Engineer: The target is a thioesterase from Gammaproteobacteria: MDAERAERILQRLNASNRNTLMETIGISYTAVGEDFLEARMEIGPVVHQPMGILHGGASAALAESVGSAASALQLDLDRQFAVGMALDIQHLKSVRSGAVTARAEAIHLGRSTHLWDIRLRDEQDRTIAVSRLSMMVLDRSD

The starting binder is an antibody Fv: VH: QVQLQESGPGLVKPSQTLSLTCSFSGFSFTTFGMGVGWIRQPSGKGLEWLAHIFSEDDKDYNPSLKSRLTISKDTSKNQVSLKITSVTAADTAVYFCARAPSEFSGFDDWGQGTLVTVSS VL: DIQMTQSTSSLSASVGDRVTITCRASQDIKKRLSWYQQKPGKAVKLLIYYADTLQSGVPSRFSGSGSGTDYTLTISSLQQEDFATYFCLQYWGDTHTFGQGTKLEIK

Modelled complex:
Amino acid sequence: MDAERAERILQRLNASNRNTLMETIGISYTAVGEDFLEARMEIGPVVHQPMGILHGGASAALAESVGSAASALQLDLDRQFAVGMALDIQHLKSVRSGAVTARAEAIHLGRSTHLWDIRLRDEQDRTIAVSRLSMMVLDRSD
Amino acid sequence: QVQLQESGPGLVKPSQTLSLTCSFSGFSFTTFGMGVGWIRQPSGKGLEWLAHIFSEDDKDYNPSLKSRLTISKDTSKNQVSLKITSVTAADTAVYFCARAPSEFSGFDDWGQGTLVTVSS
Amino acid sequence: DIQMTQSTSSLSASVGDRVTITCRASQDIKKRLSWYQQKPGKAVKLLIYYADTLQSGVPSRFSGSGSGTDYTLTISSLQQEDFATYFCLQYWGDTHTFGQGTKLEIK
Repeated sequence: MDAERAERILQRLNASNRNTLMETIGISYTAVGEDFLEARMEIGPVVHQPMGILHGGASAALAESVGSAASALQLDLDRQFAVGMALDIQHLKSVRSGAVTARAEAIHLGRSTHLWDIRLRDEQDRTIAVSRLSMMVLDRSD
Repeated sequence: QVQLQESGPGLVKPSQTLSLTCSFSGFSFTTFGMGVGWIRQPSGKGLEWLAHIFSEDDKDYNPSLKSRLTISKDTSKNQVSLKITSVTAADTAVYFCARAPSEFSGFDDWGQGTLVTVSS
Repeated sequence: DIQMTQSTSSLSASVGDRVTITCRASQDIKKRLSWYQQKPGKAVKLLIYYADTLQSGVPSRFSGSGSGTDYTLTISSLQQEDFATYFCLQYWGDTHTFGQGTKLEIK
């Protein structure tokens, strides 16, 4: 993919974060290709749990966000949209600071269902969580 | 309800520029990731992709023809245009436009095609 | 440049037959492959996208399969209206390449 095209896609995705949960907890999209999307979230008090480590629910929100946006890039947005159907996440490692990067890679892109494999990593490239997201593809009906 | 229709000159002389217009309805060219492409088919032969333009104004060209091709859009008129310079008899074909509904899709809806003949 | 090969240029079959048409890519195209049907005087019709996903309104006798470099279109029970030319398209990356086409003729 051409680097300028990738940058335009990311700018459009990040612009759509205004006045959403993603803006509130600091999620931004950072890399894109034909079958993947990456997002990043800074780790600070807004996403900490009471012990001062990254909240598992914030990791889940990051996974849901990157998978949902990845699905949108595959769809006819005039006629279709995607909603989360199921998310699973396994938390493998705690982290206190820095950032988390989530990478969604396509497993299945069907007519009604998308399935994403999502891996969350810290700044040292260590896997901190693994996730699967199922998206339901719906028609914009009259 | 998506419809695309090609219009072109029918006959073009060698060395001239071929201009084609795709007029479409049932979608607008403002939706993020929406694209329109051009494909041609010489008589009795296969399909050849020429060019693709996105609503974001990104453009992709067939590398073997890129120096001769210009694709453009007029979003307010729901039109996409293709120009091919320095035509020869090898450019005689039926020309189709087709919709690509997302950033990473092939073509779903096609026009009926318009014949262009390059002849002196 | 990604090349697509449909090695069979024409096939003859009878109504009711199971027909397969194959496409080979010169590299992994990550299932970014569509199948099209072309009939004289009609618009080109999308049958299958993402290698195995049936387009809305296409009869269920059409199916697609494959991954990597090798892809197959199957018609499980050939009907009279299925004689046509069939093309694959790869849409991986910034360029698009059609296979040469396979003409399906009814005996």

Where does it sit?

Analyst: The site includes the target's helical R5, R8, I9, R12, L73 and Q74, acidic loop residues E34, D35, D76 and D78, and the stretch from H108 to R111. Numbering is sequential along each chain, and binder residues always carry VH or VL. All structures and binding changes here are computed predictions, unconfirmed by measurement.

Engineer: True or false: VH F104N would cost the binder some binding.

Analyst: True, the predicted loss is large. The phenylalanine rests against target M1, G33, E34, L73 and Q74, while the asparagine variant has no reliable pose. A small amide probably cannot replace that broad nonpolar surface.

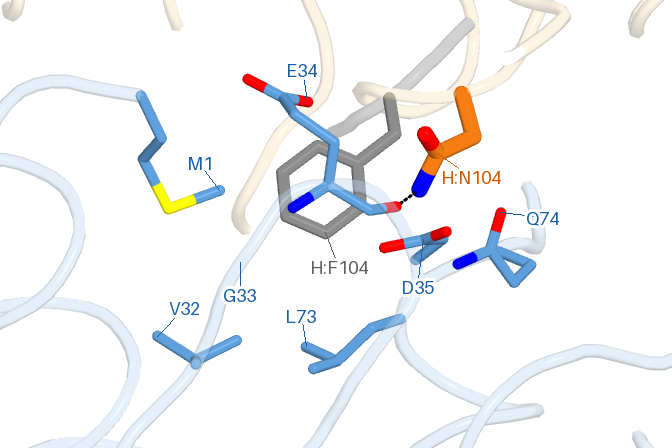
VH F104N near target M1, G33, E34, L73 and Q74, with the old side chain gray, the new one orange and target residues blue. Throughout, dashed lines are the polar contacts of just the one model drawn; the discussion ignores those that don't recur across predictions.

Engineer: Briefly: VH T31N and binding?

Analyst: It is predicted to impair it. Asparagine keeps the hydrogen bond to target D78 but loses threonine's packing against L77 and D78. Contacts with target R5, Q74 and D35 also drop away elsewhere, suggesting a looser fit.

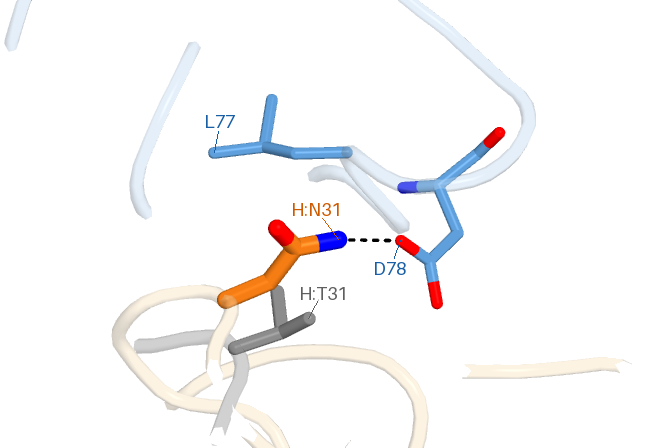
VH T31N beside target L77 and D78.

Engineer: Does VH T30W compromise recognition of the target?

Analyst: Yes, predicted recognition suffers badly. The threonine only grazes target R12, and the variant cannot be placed with confidence. That faint contact doesn't explain the loss, though a bulky indole might disturb the loop.

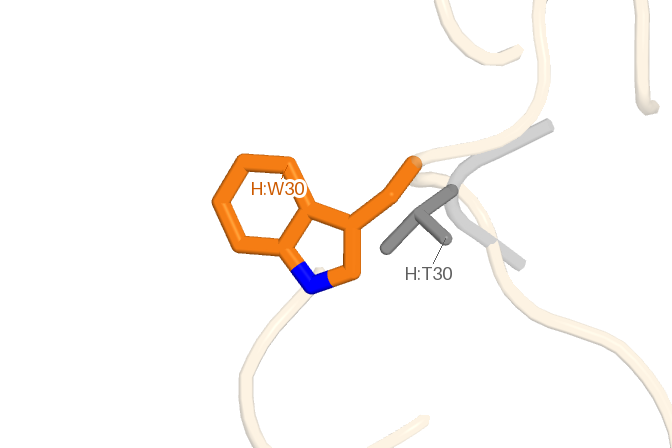
VH T30W, with no target residue close enough to draw.

Engineer: What does VH E103D do to the strength of the complex?

Analyst: It greatly weakens the modelled complex. Glutamate makes a salt bridge and a backbone hydrogen bond with target R5 and lies against I9. Aspartate keeps the charge but yields no dependable pose, perhaps because it is one carbon shorter.

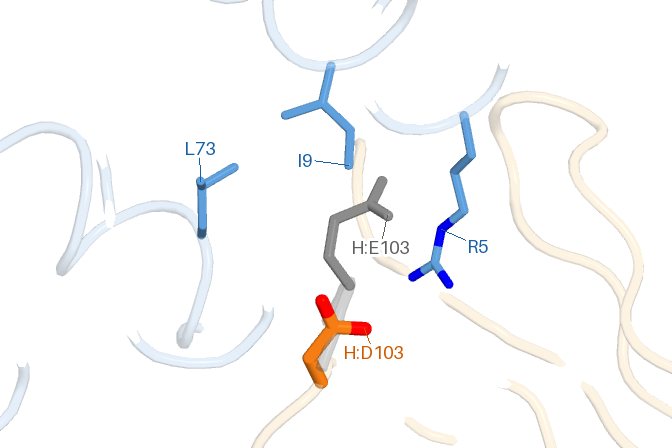
VH E103D laid onto the earlier design's pose, near target R5, I9 and L73.

Engineer: Tell me if VH F104K compromises binding.

Analyst: Yes, predicted binding is severely compromised. No trustworthy pose replaces the ring's contacts around target M1 and L73. Although target E34 is nearby, a flexible, positive side chain seems a poor substitute for a flat hydrophobic one.

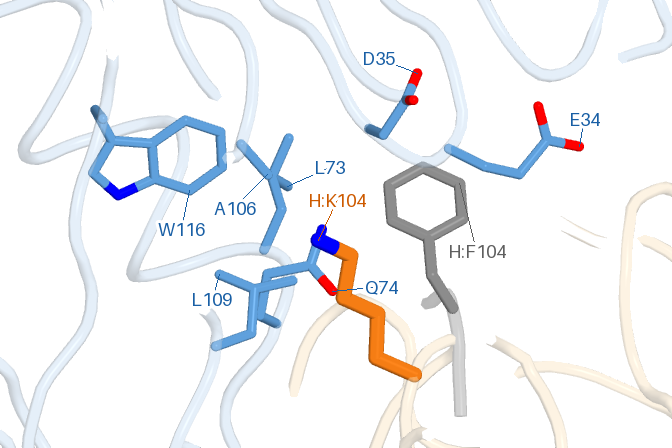
VH F104K laid onto the earlier design's pose, near target E34, D35, L73 and Q74.

Engineer: Tell me what VL W92Y does to affinity.

Analyst: It raises predicted affinity, and this variant becomes the current lead. Tryptophan contacts target E34 and D35, whereas tyrosine keeps only E34. VL R32 gains packing against target E34 and a hydrogen bond to Q74, while VH F104 loses its Q74 contact. The smaller ring may let its neighbours settle better.

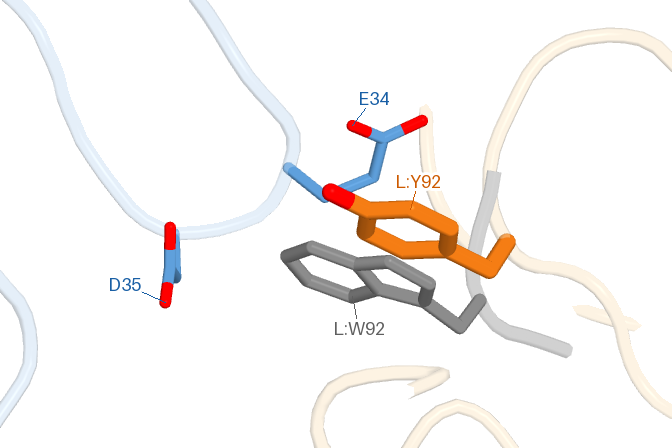
VL W92Y beside target E34 and D35.

Engineer: True or false: VL T53R would cost that lead some binding.

Analyst: True, a large loss is expected. Threonine sits against target R111, and the arginine variant finds no convincing pose. Crowding or repulsion between the two arginines could be responsible.

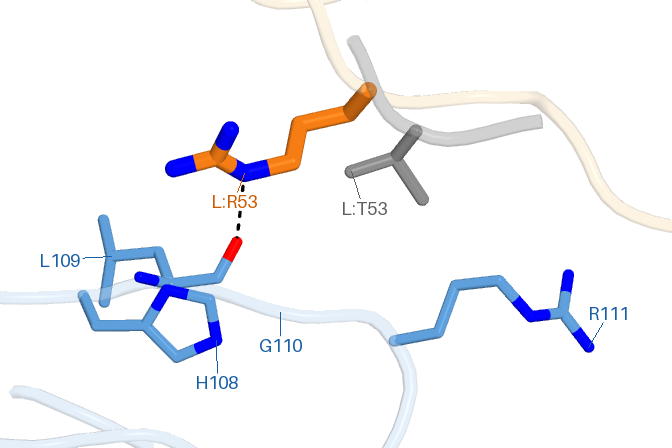
VL T53R near target H108, L109, G110 and R111.

Engineer: Briefly: VH M34S and binding?

Analyst: Essentially no predicted effect, so the current lead stays. Methionine leans on target D78 and serine hardly reaches it, which suggests this contact contributes little.

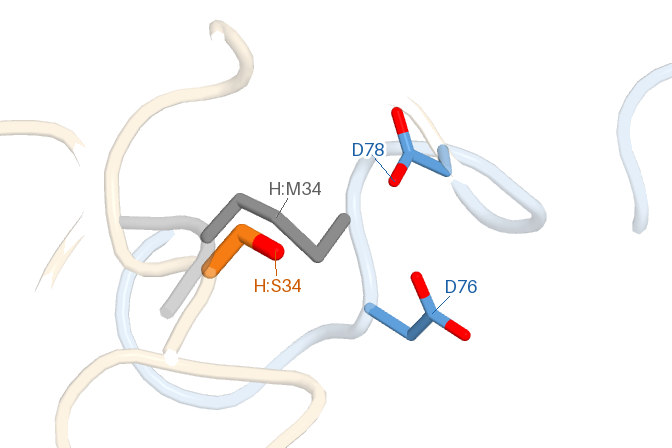
VH M34S near target D76 and D78.

Engineer: Does VL S56E compromise recognition?

Analyst: No, computed recognition is about the same, and the change isn't kept. Both side chains merely brush target R111, so the added negative charge gains no salt bridge.

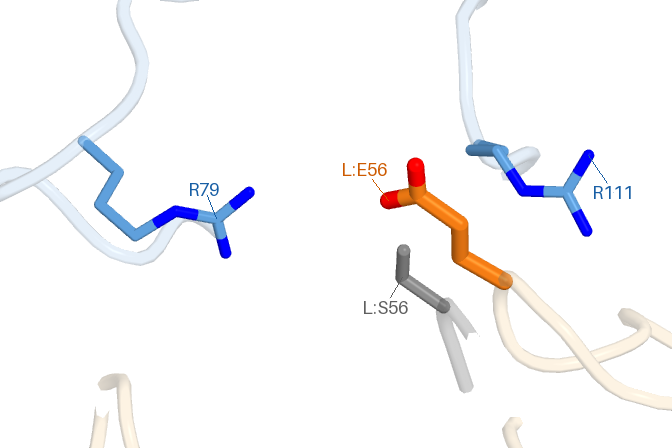
VL S56E near target R79 and R111.

Engineer: What does VH E103D do to the complex now that VL Y92 is present?

Analyst: It again weakens it sharply in the prediction. Glutamate still engages target R5 and I9, while aspartate leaves the pose uncertain. Negative charge alone appears insufficient here.

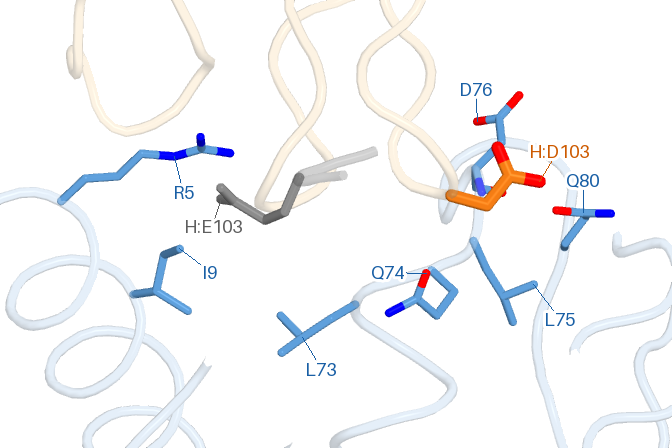
VH E103D laid onto the earlier design's pose, near target R5, I9, L73 and Q74.

Engineer: Tell me if VH T31S compromises binding.

Analyst: No, predicted binding is intact, though the current lead keeps threonine. Serine retains the hydrogen bond to target D78 without the packing against L77 and D78. Asparagine loses that packing too, so its penalty more likely reflects its larger size or different geometry.

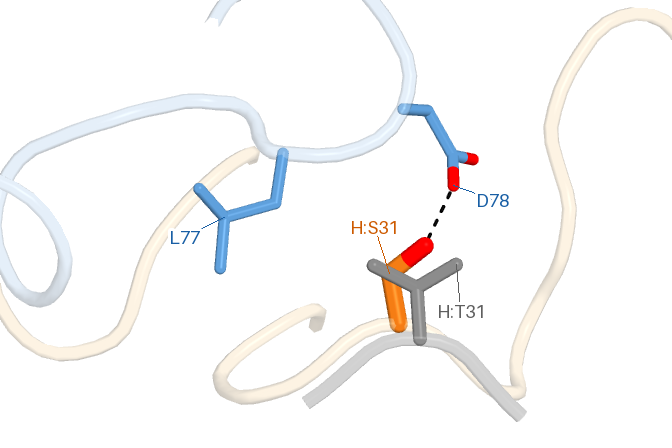
VH T31S beside target L77 and D78.

Engineer: Tell me what VH F32W does to affinity.

Analyst: It lowers expected affinity a great deal. Phenylalanine nestles against target I9, R12 and L73. Tryptophan keeps R12 and L73 and adds L13 and L77, but loses I9. It touches more residues, yet apparently fits less well.

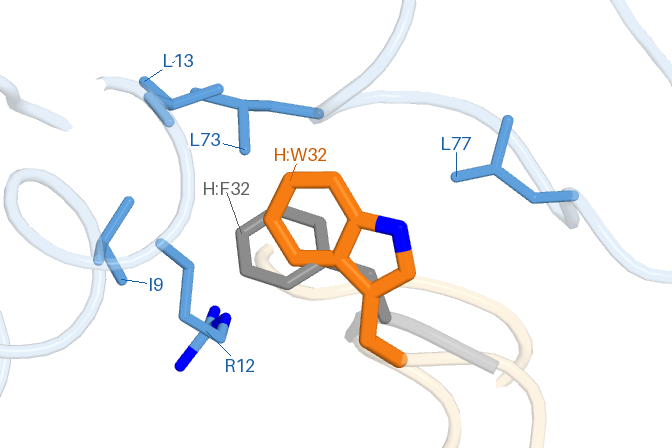
VH F32W among target I9, R12, L13, L73 and L77.

Engineer: True or false: VH F32Y would cost some binding.

Analyst: True, the computed loss is large, with no reliable pose. Tyrosine adds only a hydroxyl, but the largely nonpolar spot by target I9 and L73 may offer it neither room nor a partner.

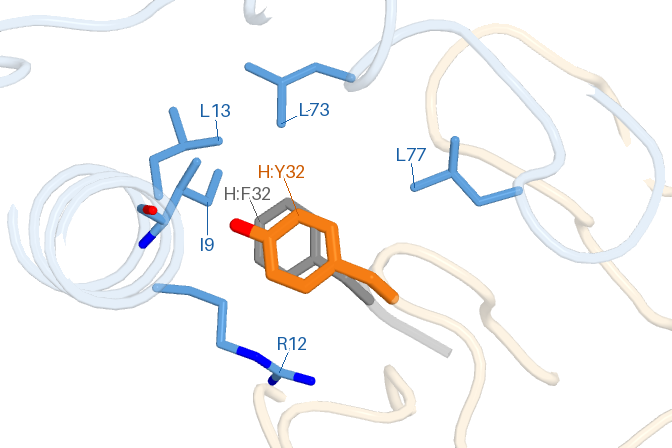
VH F32Y laid onto the earlier design's pose, near target I9, R12 and L73.

Engineer: Briefly: VH E103Y and binding?

Analyst: It improves predicted binding and joins VL Y92 in the current lead. Tyrosine gives up the salt bridge and backbone hydrogen bond to target R5, and instead lies against both R5 and I9. VH D58 gains a salt bridge to target R5, and VL T53 gains a hydrogen bond to the L109 backbone and contact with G110. Meanwhile VH M34 loses its packing against target D78, and VH S102 loses its Q74 hydrogen bond and L75 contact. Given aspartate's results, reach and packing seem to matter more here than charge.

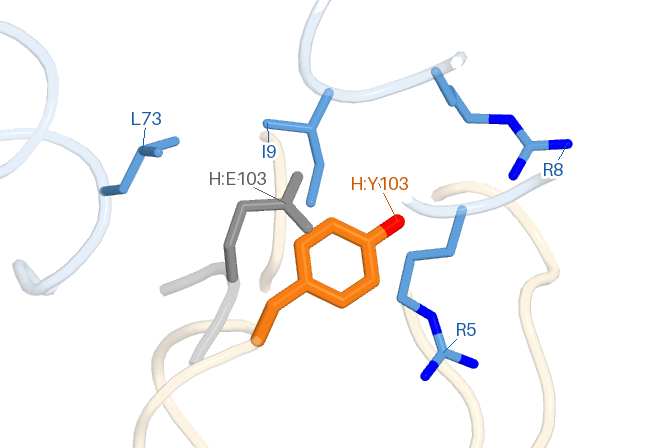
VH E103Y near target R5, R8, I9 and L73.

Engineer: Does VH F104G compromise recognition?

Analyst: Yes, modelled recognition falls steeply. In the current lead the ring contacts target M1, I9, E34 and L73, whereas glycine just skims L73 and Q74. VH S102 regains its hydrogen bond to target Q74 and packs against it, but that apparently cannot offset the missing ring.

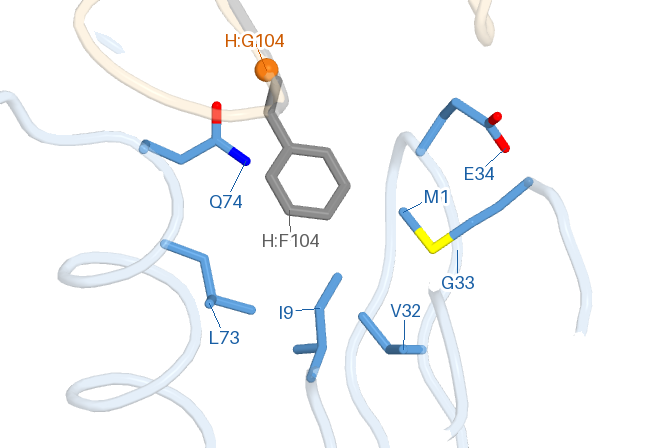
VH F104G near target M1, I9, E34, L73 and Q74.

Engineer: What does VL G93S do to the strength of the complex?

Analyst: It is predicted to strengthen it, so the current lead takes this change too. Glycine's backbone hydrogen bond to target E34 disappears, serine makes no lasting target contact, and VL D94 loses its contact with target M1. The contacts don't explain the gain.

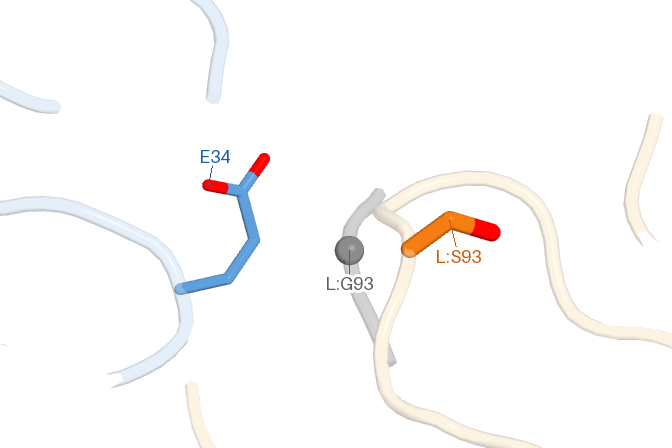
VL G93S beside target E34.

Engineer: Tell me if VL S56E compromises binding in this lead.

Analyst: No, predicted binding is about level, and serine stays. As before, either residue makes only glancing contact with target R111.

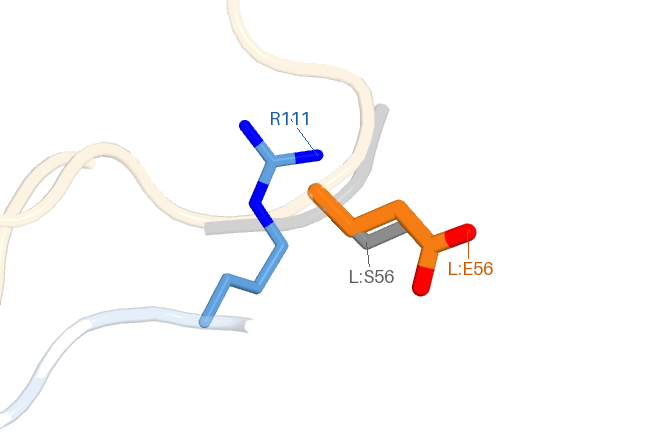
VL S56E beside target R111.

Engineer: Which design comes out best overall?

Analyst: The one carrying VH E103Y, VL W92Y and VL G93S. It is predicted to bind far better than the start, with a confidently modelled interface: VH: QVQLQESGPGLVKPSQTLSLTCSFSGFSFTTFGMGVGWIRQPSGKGLEWLAHIFSEDDKDYNPSLKSRLTISKDTSKNQVSLKITSVTAADTAVYFCARAPSYFSGFDDWGQGTLVTVSS VL: DIQMTQSTSSLSASVGDRVTITCRASQDIKKRLSWYQQKPGKAVKLLIYYADTLQSGVPSRFSGSGSGTDYTLTISSLQQEDFATYFCLQYYSDTHTFGQGTKLEIK

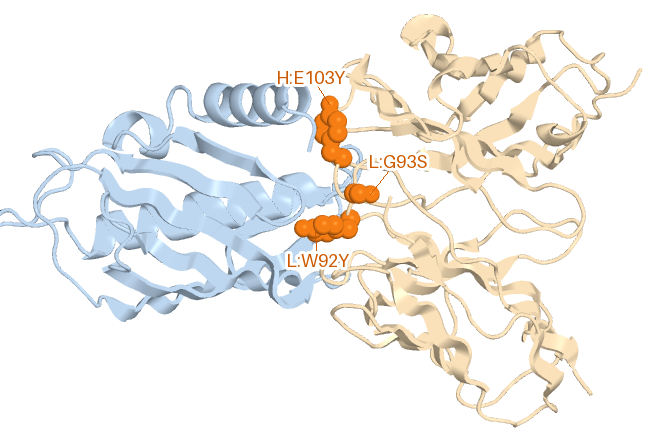
The whole final complex, with the target pale blue, the binder pale orange and the side chains that differ from the start as orange spheres.

Engineer: What does this target want from a binder?

Analyst: The predictions favor aromatic rings around target I9: phenylalanine at VH 32 and VH 104, and tyrosine at VH 103. They favor a small hydroxyl side chain at VH 31 for target D78, threonine over arginine at VL 53 beside target R111, and serine at VL 93 for unclear reasons. Tyrosine suits VL 92, where in the final model it contacts target E34 and hydrogen-bonds to D35.

Salt bridges surround those rings. VH D58, VH D60 and VL D94 pair with target R5, VH R99 with target D76, and VL K30 with target D35, though no variant tests those binder positions. VH 34 and VL 56 appear indifferent to the changes tried.

The predictions argue against removing the ring at VH 104, enlarging or hydroxylating it at VH 32, and placing aspartate at VH 103, asparagine at VH 31, tryptophan at VH 30 or arginine at VL 53.